# Designing a nanobody against a SirA-like response regulator

The target was the SirA-like two-component response regulator from Candidatus Kinetoplastibacterium, possibly a single domain of it.

Target sequence: MEKEKFDKNSNDDMHYYDDILDVTKLSCPIPILNTKKALSKMDSGKILRITISSNVDSLNDFIIFAKQTGNSIVLKEKYKENGLEYTVIYIRRR

Starting nanobody, numbered sequentially along the chain: QVQLVETGGGLVQPGGSLRLSCTASGFTLGDYNVTWYRQAPGKQRELVAVIIRIPSRTNYTDSVRGRFTISRDNTKNMVYLQMNSLKPEDTAVYYCNVPVLDSWGQGTQVTVSS

Backbone model:
């Protein structure tokens, strides 16, 4: 891979996405509403990276949302930052 | 009361450089993911560069990787896009945006022409 040694902020450390959203500072139902809005602006097959609070209810809401709207959660990651946990989900637009 | 203002656009020759600035009022840019988008005539707006809060990283679309650098100055509440080795295909209106707030500026025109 000709890029691997020369990429200073390499995508090799992160999964691919076409757009991002961080809803960690929002309360229900605003995270889902913002996600629906962001997905509506994207072409089919594009990937949205979303950062959410790591609580069970938030993740379950996104799982239900994806199933009900035909969008796919293709990856989930967890991060710890300053003692707080976050979940990052990657949603592919239908 | 949330506002973003882009400055620094202009006309440059191929191979030239420009630095775009994004200034925020009404909120602290450092608390959010901040993106630069561009829109060329007749095309959809596309993501160019992003400062990601979690994990703390910068990222770029492939067509600008290695040529553009996004950075932040928290003391001035500003985000920059340094654009080097500019090409005619970089011609577009550039916007800074905070996706979660859906906050957009008016944009700044960048034109790369010989």
């Amino acid at each position: 891979m000709e890029k691997e040694k020369f990429d200073k902020n390499s995508n090799d450390d992160m999964h691919y996405y076409d757009d991002i959203l961080d809803v960690t500072k929002l309360s229900c139902p605003i995270p889902i509403l913002n996600t629906k809005k962001a997905l509506s602006k994207m072409d089919s097959g594009k990937i949205l990276r979303i950062t959410i609070s790591s609580n069970v209810d938030s993740l379950n809401d996104f799982i239900i949302f994806a199933k009900q709207t035909g969008n796919s959660i293709v990856l989930k990651e967890k991060y710890k930052e300053n003692g707080l946990e976050y979940t990052v989900i990657y949603i592919r637009r239908r | 009361q949330v506002q973003l203002v882009e400055t620094g656009g202009g006309l440059v020759q191929p191979g030239g450089s420009l630095r775009l600035s994004c200034t925020a009022s009404g909120f602290t840019l450092g608390d959010y993911n901040v993106t630069w988008y561009r829109q060329a005539p007749g095309k959809q707006r596309e993501l160019v560069a992003v400062i990601i809060r979690i994990p703390s990283r910068t990222n770029y679309t492939d067509s600008v990787r290695g040529r553009f650098t996004i950075s932040r100055d928290n003391t001035k509440n500003m985000v920059y896009l340094q654009m080097n080795s500019l090409k005619p295909e970089d011609t577009a209106v550039y916007y800074c945006n905070v996706p979660v707030l859906d906050s957009w500026g008016q944009g700044t025109q960048v034109t790369v022409s010989s």

All structures and substitution effects described here were inferred from computer predictions, and none was measured.

## Trial 1: Y32E+P55T

The binder's Y32, in CDR1, lay against target K25, while P55, in CDR2, touched target M14 and Y79. Modelled with the target, the variant was seemingly a far weaker binder than the parent sequence, the best design so far. It had no reliable placement, and neither substitution could be blamed individually.

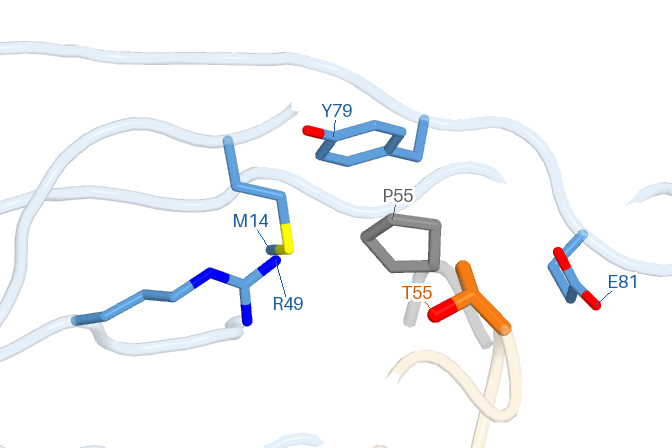
P55T overlaid on the parent's pose, with the old side chain gray, the new one orange and target M14, R49, Y79 and E81 blue. Dashes in these pictures mark polar contacts in a single prediction; the text counts only contacts that most of the models share.

## Trial 2: P55N+R57Y

Both P55 and R57 in the binder's CDR2 rested on target M14, and P55 also met Y79. In the model, replacing them appeared to impair binding severely. No dependable complex emerged. Proline restricts the backbone, so asparagine may have loosened the loop, though the tyrosine could also have been responsible.

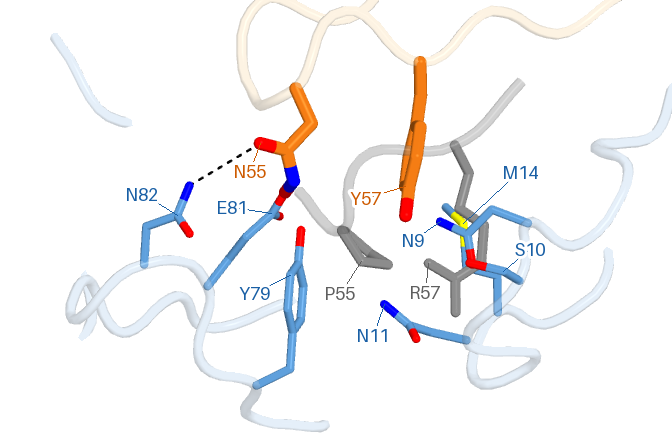
P55N+R57Y with target N11, M14, Y79 and E81.

## Trial 3: I54R

The binder's I54, in CDR2, nestled against T51, Y79 and Y86 on the target's strands and made a backbone hydrogen bond to target R49. The change seemed to hurt predicted binding badly. The pose became uncertain, plausibly because a long, charged side chain suited this partly aromatic patch poorly.

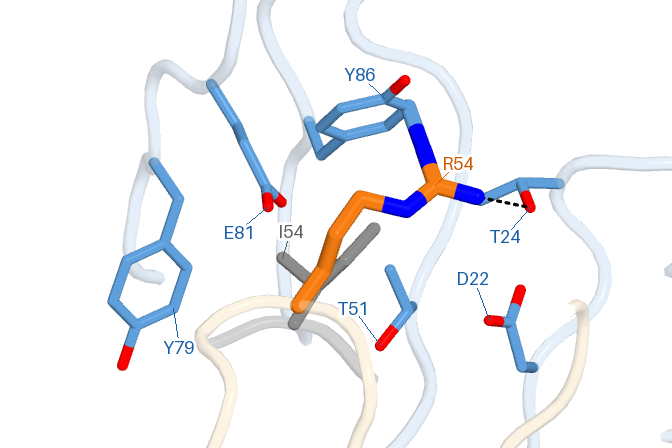
I54R with target T51, Y79, E81 and Y86.

## Trial 4: R57K

Lysine kept the positive charge of binder R57, which leaned on target M14. The modelled variant was seemingly no different as a binder and was not kept. K57 still touched M14, consistent with the two side chains doing similar work. Target I20 gained contact with binder I52 but lost it with N33 and T35.

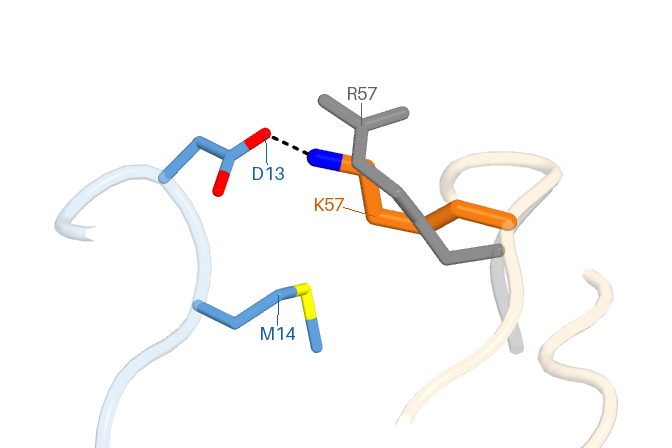
R57K with target D13 and M14.

## Trial 5: V50I+P55L

In CDR2, V50 sat against target I20, and P55 against target M14 and Y79. These larger hydrophobic replacements appeared to weaken predicted binding greatly. No trustworthy pose was found. Crowding at either position, or loss of proline's rigidity, could have been the cause.

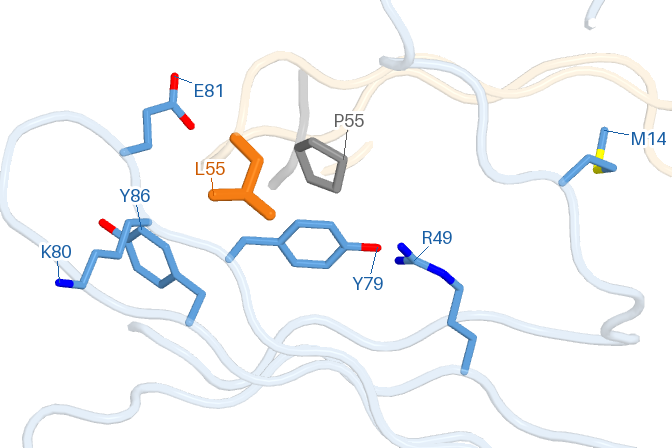
P55L with target M14, R49, Y79 and E81.

## Trial 6: I54E

Glutamate put a negative charge where binder I54 met target T51, Y79 and Y86. The change seemed very damaging to predicted binding, and the nanobody could not be placed with confidence. With both charges faring poorly, this site probably favored a nonpolar side chain.

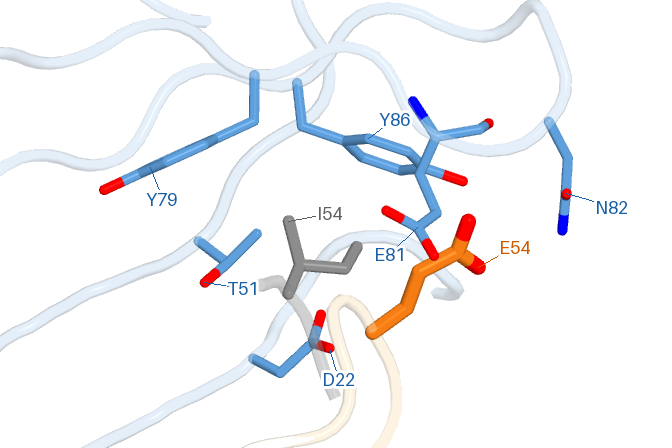
I54E overlaid on the parent's pose, with target T51, Y79, E81 and Y86.

## Trial 7: P55R

Binder P55, beside target M14 and Y79, was now replaced on its own. The modelled variant was seemingly a weaker binder. Its pose was unreliable, suggesting that proline's compact ring or backbone constraint mattered in itself.

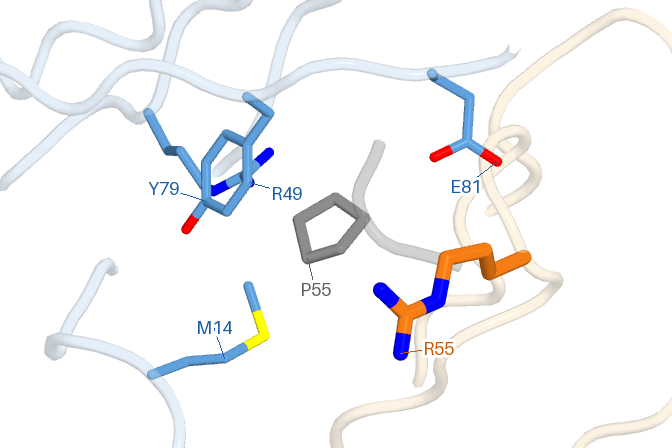
P55R overlaid on the parent's pose, with target M14, R49, Y79 and E81.

## Trial 8: R53S+T58V

In CDR2, R53 formed a salt bridge with target D22 and a hydrogen bond with target T24, whereas T58 had no consistent partner. The pair appeared to impair modelled binding severely. No convincing pose remained. Serine is too short and uncharged to reproduce arginine's interactions, a likely explanation, although T58V was not tested separately.

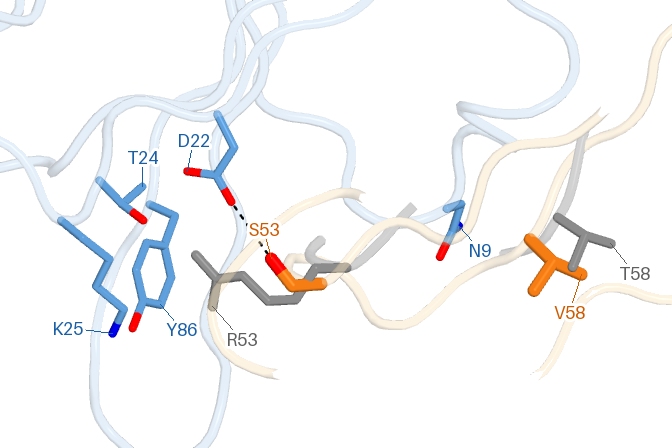
R53S+T58V with target D22, T24 and K25.

## Trial 9: R53I

Isoleucine alone replaced binder R53, the partner of target D22 and T24. The change seemed to hurt predicted binding greatly. The complex was poorly determined, probably because a hydrocarbon side chain can supply neither a salt bridge nor a hydrogen bond.

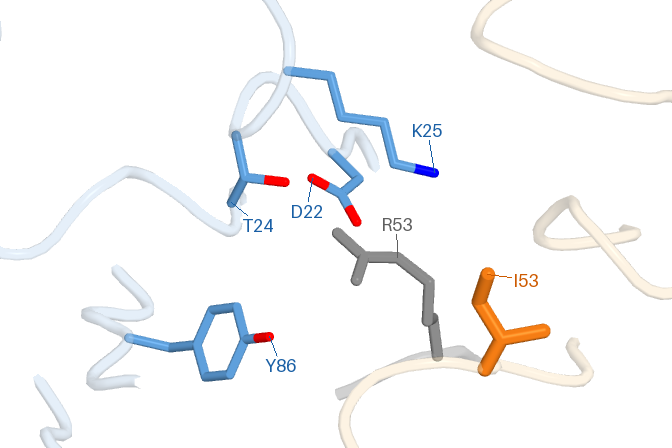
R53I with target D22, T24, K25 and Y86.

## Trial 10: D31R+N33D

In CDR1, D31 touched target K25 and N33 touched target I20. The modelled variant was seemingly a stronger binder and became the parent sequence.

R31 lay along K25 and made a backbone hydrogen bond to it, while D33 stayed on I20. Binder I52 traded target M14 for I20 and R49. The hydrogen bond and repacking may have outweighed the like charges now close together, R31 near target K25 and D33 near target D22. Neither substitution could be credited alone.

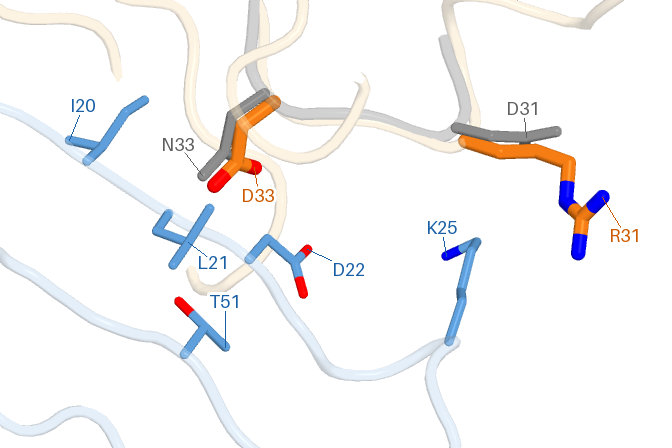
D31R+N33D with target I20, D22 and K25.

## Trial 11: R53Y

Binder R53 still engaged target D22 and T24, despite lying near the positive K25. Tyrosine appeared to reduce modelled binding sharply. It only grazed K25, and the backbone hydrogen bond from binder I54 to target R49 disappeared, as did the contact of binder I52 with target I20. R53 may therefore have helped seat the whole loop.

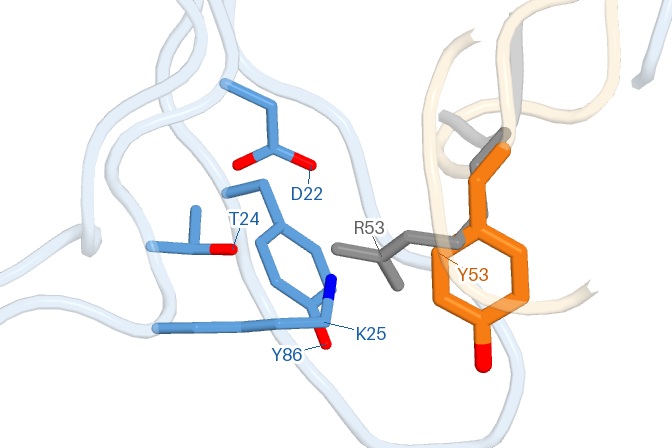
R53Y with target D22, T24, K25 and Y86.

## Trial 12: R53K+R57F

Binder R53 paired with target D22 and T24, while R57 now rested on target N11. The change seemed to hurt predicted binding badly, leaving no credible pose. Lysine retained the charge but perhaps lacked arginine's reach and hydrogen-bonding geometry. The accompanying phenylalanine left that interpretation open.

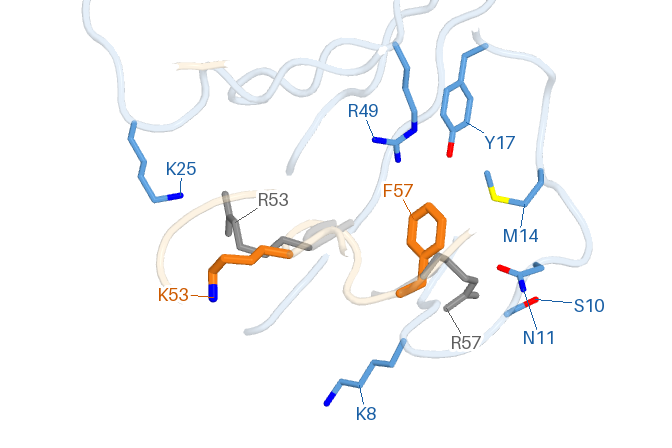
R53K+R57F with target N11, M14, Y17 and K25.

## Trial 13: P55F

Phenylalanine offered an aromatic ring where binder P55 touched target Y79. The modelled variant was seemingly a much weaker binder and had no settled placement. As with arginine, extra bulk or lost backbone constraint may have disturbed CDR2.

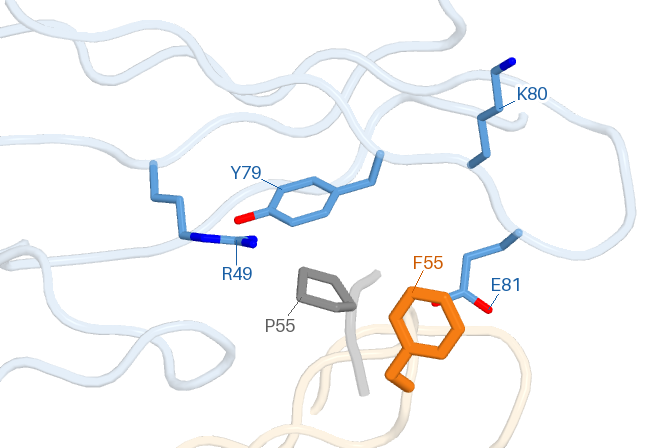
P55F overlaid on the parent's pose, with target R49, Y79 and E81.

## Trial 14: R57K

Lysine was tried again at binder position 57, where arginine now touched target N11. It appeared to enhance modelled binding and joined the parent sequence.

K57 formed a salt bridge with target D12. Binder Q44 gained a hydrogen bond to target D43, and binder L47 and V50 met target M14, although V50 left Y17 and I52 left I20. The same substitution had been neutral in trial 4, so its benefit probably depended on the altered CDR1 and the accompanying shift in contacts.

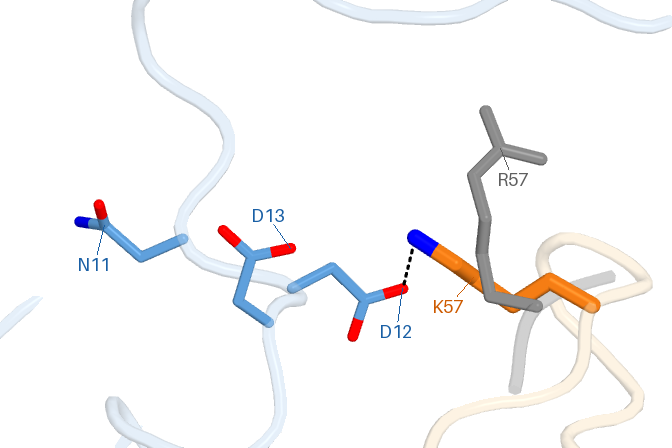
R57K with target N11, D12 and D13.

## Trial 15: R53T+P99I

Binder R53 held target D22 and T24, and P99, in CDR3, lay on target I20. The change seemed very harmful to predicted binding, and no reliable complex was obtained. Losing R53 could have sufficed, so little was learned about position 99.

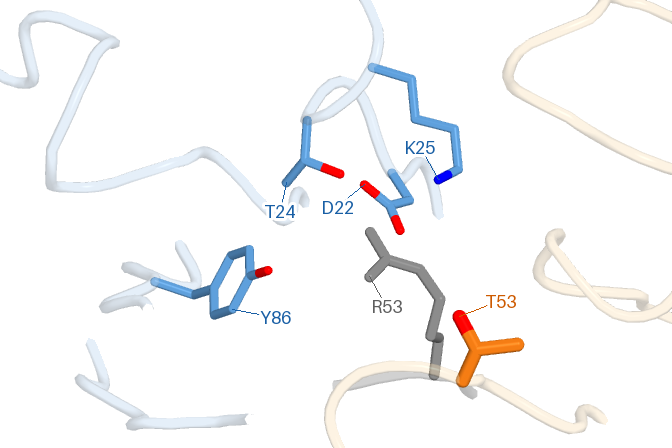
R53T overlaid on the parent's pose, with target D22, T24 and K25.

## Trial 16: R53I

Isoleucine again replaced the binder arginine linking target D22 and T24, now in the updated parent sequence. The modelled variant was seemingly a weaker binder. I53 merely brushed target E81, and binder Y32 lost target K25. Binder R31 gained a backbone hydrogen bond to K25, but this apparently could not compensate for arginine's missing polar interactions.

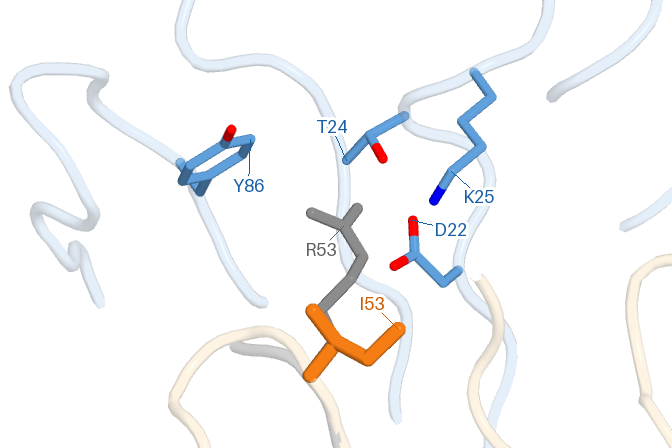
R53I with target D22, T24, K25 and Y86.

## Trial 17: Y32E+N59L

Binder Y32 rested on target K25. In CDR2, N59 hydrogen-bonded to target Y17 and the backbone of D12, and also touched D13 and M14. The substitutions appeared to impair modelled binding severely.

E32 made a salt bridge with K25, but L59 kept only a packing contact with Y17. Losing asparagine's hydrogen bonds or tyrosine's broad surface may have cost more than the new charge pair provided.

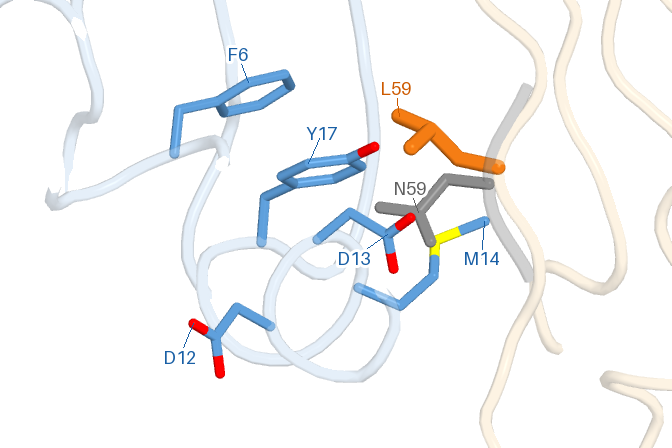
N59L with target D12, D13, M14 and Y17.

## Trial 18: L29F

Binder L29, in CDR1, had no persistent contact with the target. The change seemed to help predicted binding and was kept.

F29 also stayed clear of the target. Binder K57 gained a salt bridge with target D13, while L47 and V50 lost target M14 and N59 lost its hydrogen bond to the backbone of target D12. These contacts did not clearly explain the gain, though phenylalanine may have steadied CDR1 from within.

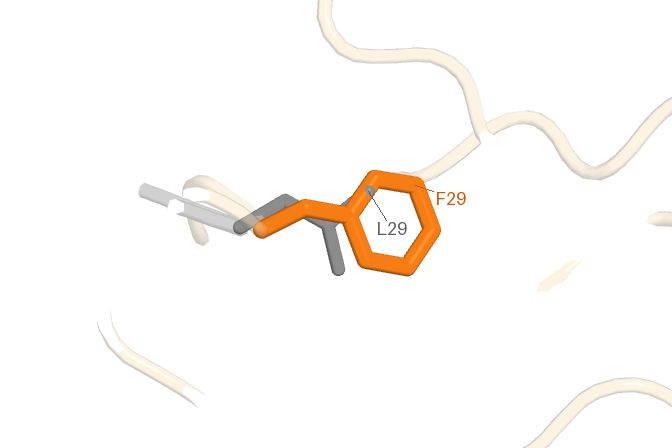
L29F, with no target residue close enough to be drawn.

## The final design

The best design carried L29F+D31R+N33D+R57K. It had a confidently modelled interface and was predicted to bind far better than the starting nanobody.

Final sequence: QVQLVETGGGLVQPGGSLRLSCTASGFTFGRYDVTWYRQAPGKQRELVAVIIRIPSKTNYTDSVRGRFTISRDNTKNMVYLQMNSLKPEDTAVYYCNVPVLDSWGQGTQVTVSS

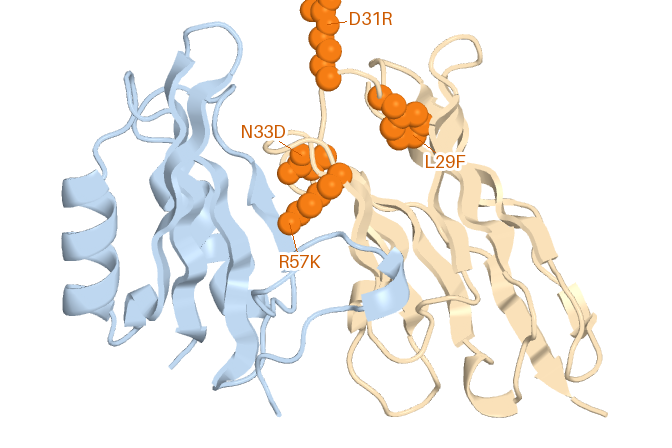
The final complex, with the target pale blue, the binder pale orange and the substituted side chains as orange spheres.

## What this target wants from a binder

The predictions favored keeping the center of the binder's CDR2 intact: arginine at 53 for target D22 and T24, nonpolar isoleucine at 54 against target T51, Y79 and Y86, and proline at 55 beside target Y79. They disfavored uncharged replacements at 53, either charge at 54 and bulky residues at 55.

Around this core, they favored lysine at 57 near the target's acidic D12 and D13, in a design already carrying R31 and D33, and phenylalanine at 29 away from the interface. Y32 against target K25 and N59 hydrogen-bonding to target Y17 also seemed worth keeping, although neither was changed alone.

The remaining modelled contacts were little tested. Binder T35, V50, P99 and V100 covered the target's hydrophobic I20, L21 and L26, binder Y37 hydrogen-bonded to target D19, and the acidic binder D102 paired with K37 and K41 on a target helix. The predictions favored preserving this arrangement, and a new salt bridge did not by itself guarantee a better design.